How does a binder grip a surface that offers so few large side chains? This site on the Asp23/Gls24 family envelope stress response protein from Saccharopolyspora consists mainly of alanine-rich helices and a short, nonpolar loop, with a few charged residues among them.

Target sequence: MSTPALMGEVARRADAVATAVAGCPLVAGLHGGRYGHIATYLPGRRVAGIRLTETGLDVHVVARFPASVAEVADQVRAAVTPYAGGLPVTVVIEDLELPGQHQLRDNQTQEC

Starting nanobody sequence: EVQLVESGGGLVQAGGSLRLSCVASGITLSGNWLAWYRQPPGNERDWVATIYKDITKYADSVKGRFTVSRDNAKNTLYLQMNSLEPEDTATYYCWDVSNNIWGQGTLVTVSS

The predicted pose of the binder on its target:
């Protein structure tokens, strides 16, 4: 179990990673995995799509069509590496946003 | 020699505006994924804005107030910051993510 101070640090890092991922041009959003289980769990909330552990950083995303898997993965790695502490970064593309969905998904990541 | 040099920071009162510039030398910015990040005192460096080809994206905290743009002829990235608030106080960095090159930063201080 993490101490309160360590949980605050985890929260700040998880939020910074999520924000950095939002800045990736070819990413439509974060994705919590097939069962909603990919997240950083915090007191009273969670950061879906970001799993930050002692062994690595897992980032699960929705890519924008027609971006290649390799290009999206490269963008996400570049954006999140500053927060990984030298640990491995794993990127999983869970879904693909089709043309015309971009505006709706961006609005929904703020509000649903 | 490859470098990015930010300028335009300074002290401004809340509600005011600033335009930051990031001039590249030794590389061409056209077509690259370019980003603005900011580091508030004592905090993580956080993503602010992205430009990549015809795609622009903004962090929720700056949407509607900040505009990123690029002048390819001058090899310069801009950040127009309007309606500034004290919480916008930070060192602002440009990042050519494609080439993994950061600028030195320019300090923006927004007073009440």

The structures are computed, and so is every verdict on whether a mutation strengthens, weakens or maintains binding; nothing is measured. Numbering runs sequentially along each chain, without an antibody scheme. Every mutation is made in the binder, and each design is built from and compared with the incumbent, the best design so far.

## Design 1: V97->Y

V97, in the binder's CDR3, only grazes target A78. What does the much larger ring of V97->Y do there?

Result: The calculation strongly disfavors it. No reliable binding pose emerges, so the reason is an inference: a light contact need not mean there is room for a ring.

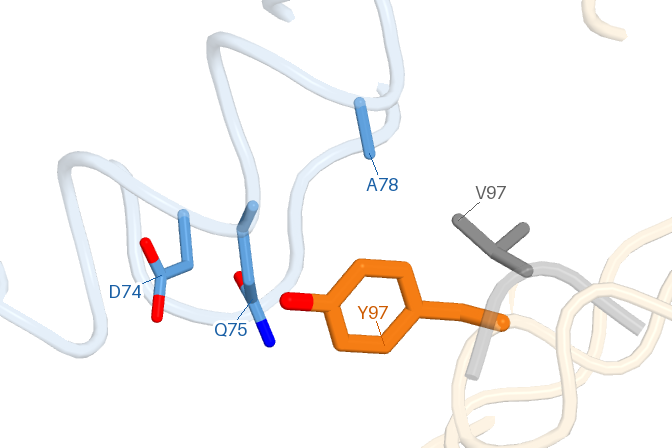
V97->Y, with the old side chain in gray, the new one in orange, and target D74, Q75 and A78 in blue. Each close-up shows one of several predicted models, with close polar atoms joined by dashes; some don't hold up in repeat predictions, and the text doesn't count them.

## Design 2: Y52->I

In CDR2, Y52 rests against target P25 and L26 and hydrogen-bonds to target E71. How does the purely hydrophobic Y52->I compare?

Result: It is predicted to be severely damaging, and the binder cannot be placed with confidence. Isoleucine cannot supply the hydrogen bond and probably fits the loop differently.

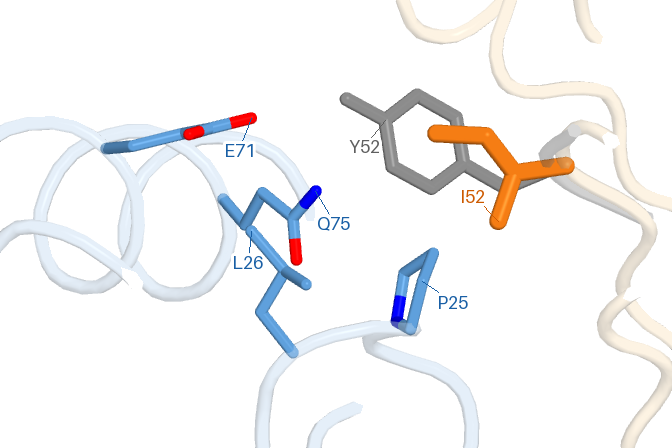
Y52->I laid onto the incumbent's pose, near target P25, L26 and E71.

## Design 3: T50->G

T50, also in CDR2, hydrogen-bonds to the backbone of target G23 and touches target P25. What happens when T50->G removes the side chain?

Result: Affinity is expected to drop sharply. The model finds no convincing complex, plausibly because glycine gives up the hydroxyl and loosens the backbone.

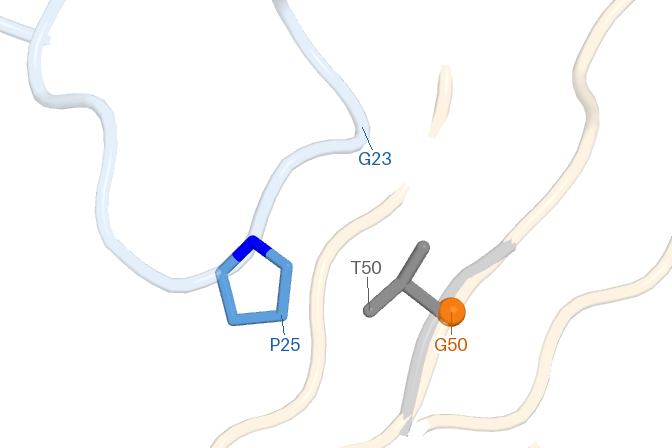
T50->G overlaid on the incumbent's pose, beside target G23 and P25.

## Design 4: W33->M, I55->H, S98->R

W33 in CDR1 lies against target C24, P25 and Q75, I55 in CDR2 touches target P25, and S98 in CDR3 has no steady partner. What follows from combining W33->M, I55->H and S98->R?

Result: The combination is predicted to be advantageous and becomes the incumbent, carrying all three mutations forward. M33 keeps target C24 and Q75, H55 reaches target L26 as well as P25, and R98 just brushes target D74 and A78.

The pose also shifts. Binder K53 gains a salt bridge to target E71, binder Y37 meets target T19, and binder V97 settles against target A78. In exchange, binder R45 loses its backbone hydrogen bond to target Y83, while binder W47 and Y52 leave target T19 and P25, respectively. Perhaps the slimmer methionine lets the binder reseat, but no single mutation can be credited.

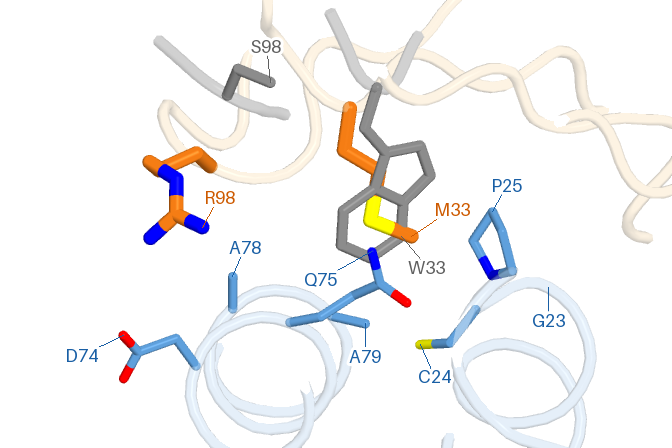
W33->M and S98->R, with target C24, P25, D74, Q75 and A78.

## Design 5: M33->Q, K57->F, V97->F

M33 touches target C24 and Q75, and V97 now sits against target A78 and A79. K57, in CDR2, hydrogen-bonds to the target backbone at A22, C24 and V27 and touches target P25, but lies near the similarly charged target R64. How do M33->Q, K57->F and V97->F change the balance?

Result: Together they are predicted to destabilize the complex greatly, leaving no dependable pose. Losing lysine's hydrogen bonds may outweigh any relief from repulsion, though either other mutation could be responsible.

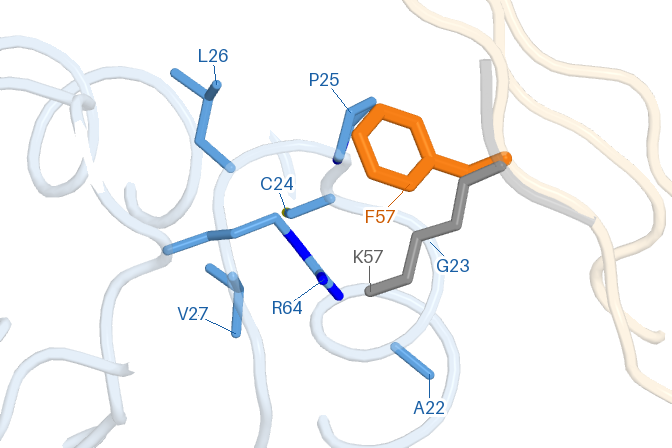
K57->F laid onto the incumbent's pose, with target A22 through V27 and R64.

## Design 6: T50->Y, K57->P, V97->I

T50 and K57 both bond to the target's backbone around its loop, while V97 meets target A78 and A79. What comes of T50->Y, K57->P and V97->I?

Result: This set is expected to hurt badly, and its pose is uncertain. Proline cannot replace lysine as a hydrogen-bond donor, and the other mutations add bulk, so several causes are possible.

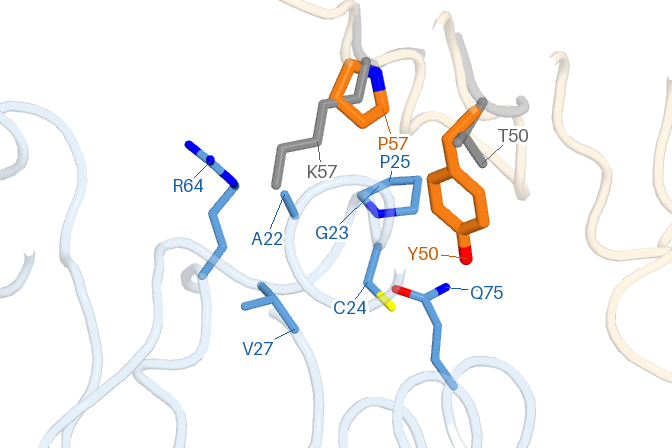
K57->P and T50->Y overlaid on the incumbent's pose, near target A22, G23, C24, P25 and V27.

## Design 7: V97->L

V97 faces the methyl groups of target A78 and A79. What is the effect of V97->L, which stays aliphatic but reaches farther?

Result: A large reduction in affinity is expected. No trustworthy pose results; the likely reading is that leucine holds the binder too far from the target's helix.

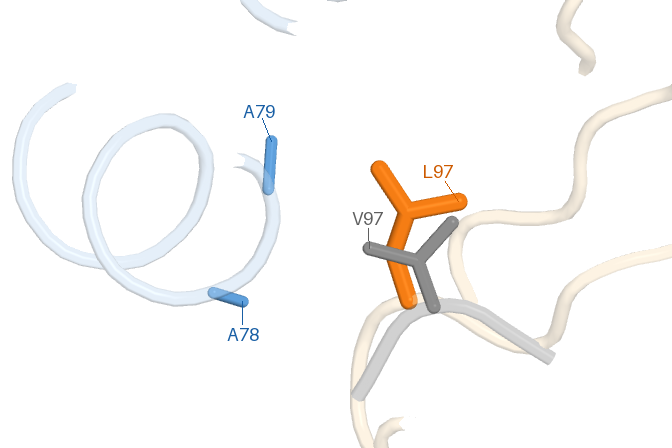
V97->L opposite target A78 and A79.

## Design 8: Y52->F, K53->Q, N100->Y

Y52 hydrogen-bonds to target E71, K53 forms a salt bridge with it, and N100 in CDR3 touches target P82. Where do Y52->F, K53->Q and N100->Y lead?

Result: The design is heavily disfavored by the calculation, which settles on no clear arrangement. Removing both the hydroxyl and the charge that engage target E71 is a plausible cause, although the new ring at 100 may contribute.

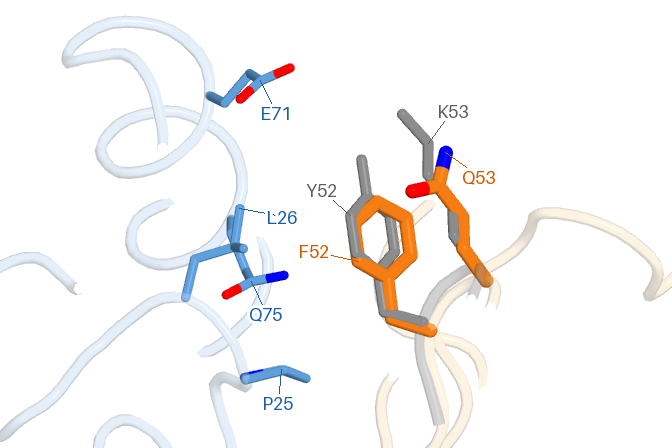
Y52->F and K53->Q, with target P25, L26, E71 and Q75.

## Design 9: Y52->L, K53->L, R98->P

Y52 and K53 share target E71, and R98 skims target D74 and A78. How does the interface respond to the nonpolar set Y52->L, K53->L and R98->P?

Result: The predicted damage is severe, with no credible pose. Leucines offer a carboxylate no polar partner, and proline may distort CDR3; these effects cannot be separated here.

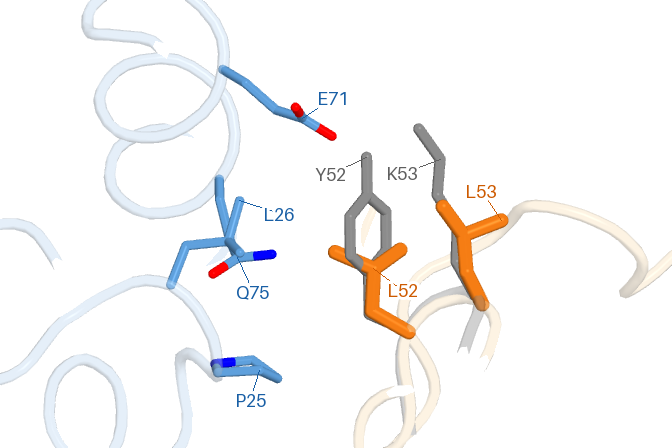
Y52->L and K53->L laid onto the incumbent's pose, near target P25, L26 and E71.

## Design 10: T50->K, H55->Y, N100->L

T50 bonds to target G23, H55 covers target P25 and L26, and N100 leans on target P82. What do T50->K, H55->Y and N100->L do together?

Result: They are expected to reduce affinity greatly, and the binder's placement becomes unreliable. A long, charged lysine may not fit where threonine sits, but the other mutations remain suspects.

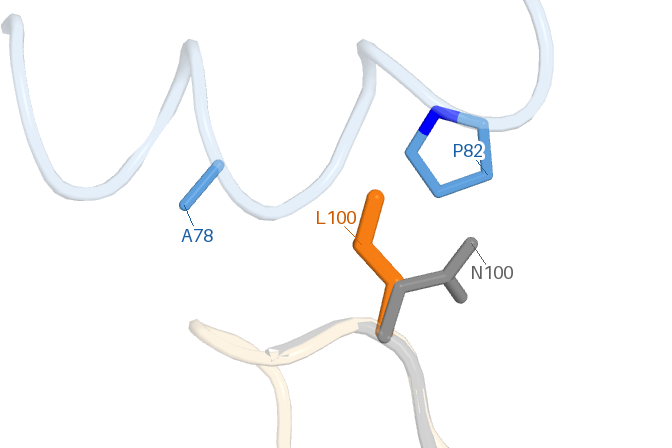
N100->L overlaid on the incumbent's pose, beside target A78 and P82.

## Design 11: T50->S, Y52->F, K57->V

T50 and K57 hydrogen-bond to the target's backbone, and Y52 to target E71. What happens when T50->S, Y52->F and K57->V trim each side chain?

Result: Strong destabilization is predicted, and no well-defined complex appears. Serine keeps a hydroxyl, whereas phenylalanine and valine discard their predecessors' polar groups, making those two the likelier causes.

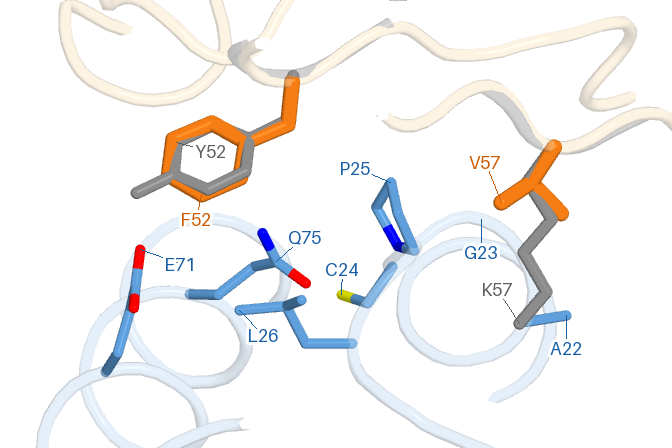
K57->V and Y52->F laid onto the incumbent's pose, with target A22, C24, P25 and E71.

## Design 12: V97->F

V97 contacts target A78 and A79, and phenylalanine has so far appeared there only alongside other mutations. How does V97->F fare alone?

Result: By itself it is predicted to be highly damaging, without a reliable pose. The ring probably crowds the target's helix, which could be enough to account for design 5.

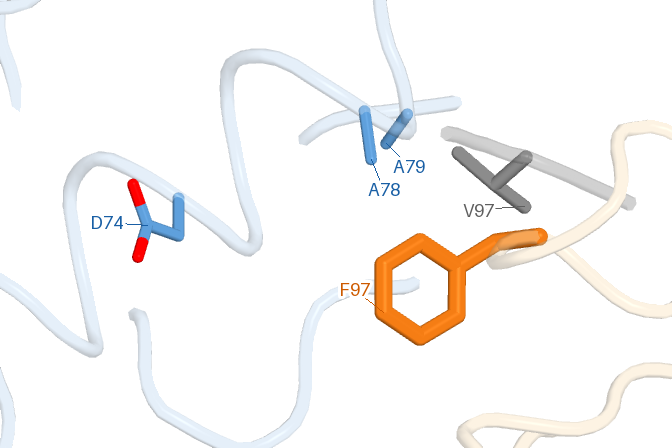
V97->F near target D74, A78 and A79.

## Design 13: V97->I

Isoleucine keeps valine's branching next to the backbone and adds a single carbon. What does V97->I do to the contact with target A78 and A79?

Result: Even this is expected to hurt greatly, and the pose is again unresolved. Tyrosine, leucine, phenylalanine and isoleucine are all larger than valine, which suggests a tight size limit.

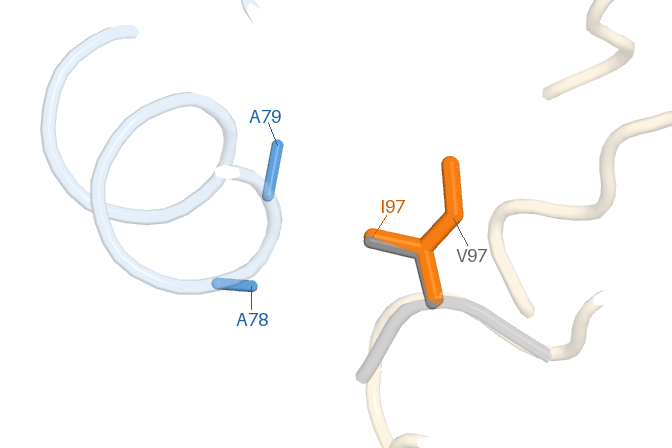
V97->I overlaid on the incumbent's pose, facing target A78 and A79.

## Design 14: H55->E

H55 lies over target P25 and L26. What does the negative charge of H55->E bring?

Result: The mutation is disfavored by the calculation, plainly but not drastically. E55 retains target P25 but loses L26, while binder E44 gains a salt bridge to target R12. A carboxylate probably covers this nonpolar patch less well than a ring, and the new bridge does not appear to compensate.

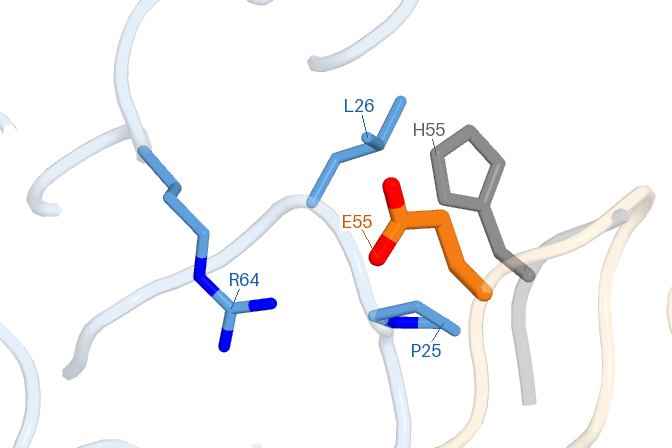
H55->E with target P25, L26 and R64.

## Design 15: Y52->R

Y52 donates a hydrogen bond to the negatively charged target E71. How does a positively charged donor, Y52->R, compare?

Result: Arginine is predicted to destabilize the complex severely, and no convincing pose is found. Complementary charge seems insufficient; the position may need tyrosine's rigid ring to place the donor.

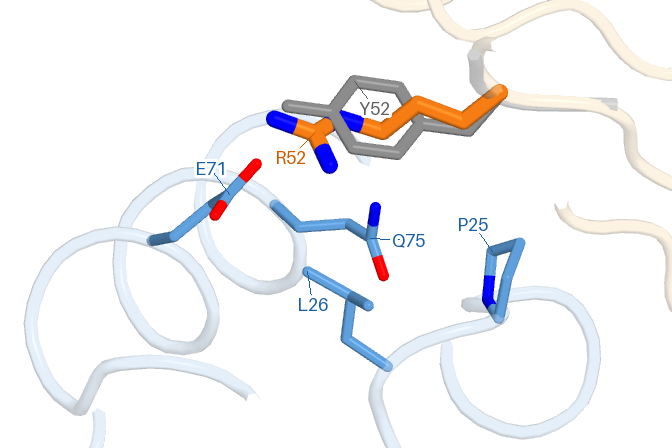
Y52->R laid onto the incumbent's pose, near target P25, L26 and E71.

## Design 16: T50->S

T50 hydrogen-bonds to the backbone of target G23 and touches target P25. What does T50->S, which removes only a methyl group, do on its own?

Result: It is expected to enhance affinity greatly, and this design becomes the incumbent. S50 keeps both interactions, binder Y52 now lies against target P25 and L26, and binder H55 releases P25. Since the contacts at 50 are unchanged, they do not explain the gain. Perhaps losing the methyl lets CDR2 settle while the hydroxyl, absent in glycine, maintains the anchor. This also points to Y52->F, K57->V or both as the trouble in design 11.

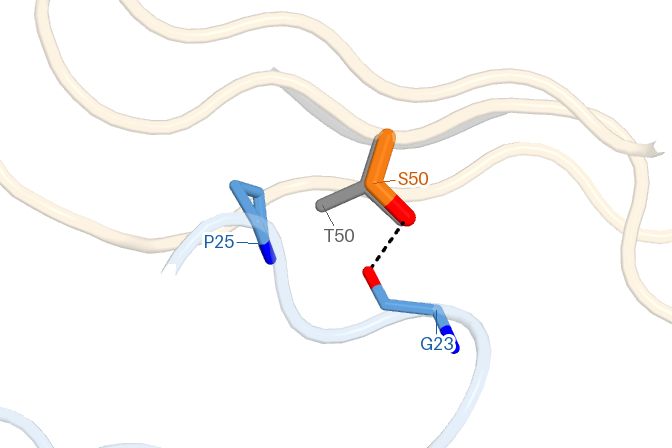
T50->S beside target G23 and P25.

## What this target wants

The best design overall is design 16, which carries W33->M, T50->S, I55->H and S98->R. It is strongly favored over the start by the calculation, and its interface is predicted with confidence.

Final sequence: EVQLVESGGGLVQAGGSLRLSCVASGITLSGNMLAWYRQPPGNERDWVASIYKDHTKYADSVKGRFTVSRDNAKNTLYLQMNSLEPEDTATYYCWDVRNNIWGQGTLVTVSS

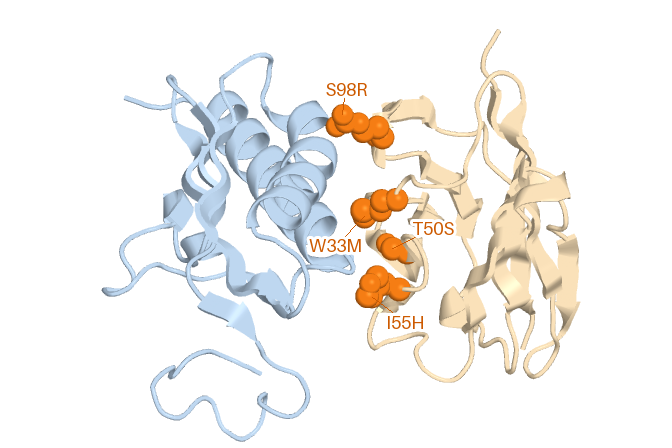
The whole final complex, with the target in pale blue, the binder in pale orange, and side chains that differ from the start as orange spheres.

The predictions favor a CDR2 that grips the target's backbone: a small hydroxyl side chain, S50, for target G23, and a long donor, K57, for target A22, C24 and V27, despite nearby target R64. They favor tyrosine at binder position 52, covering target P25 and L26 while bonding to target E71, with K53 adding a salt bridge. Support for both lysines is less direct, since neither is mutated alone.

Around this core, the models favor close, modest packing. Binder V97 fits target A78 and A79, and binder H55 suits target L26 better than glutamate does. Binder M33 covers target C24, P25 and Q75, though its separate contribution is unknown. Binder Y37 and W47 meet target T19, A22 and G23, while binder W95 and N100 meet target A79 and P82.

The predictions argue against anything larger than valine at 97, glycine at 50, a negative charge at 55 and replacing the tyrosine at 52. They favor keeping the hydrogen-bonding groups and fitting the side chains around them closely to the target's surface.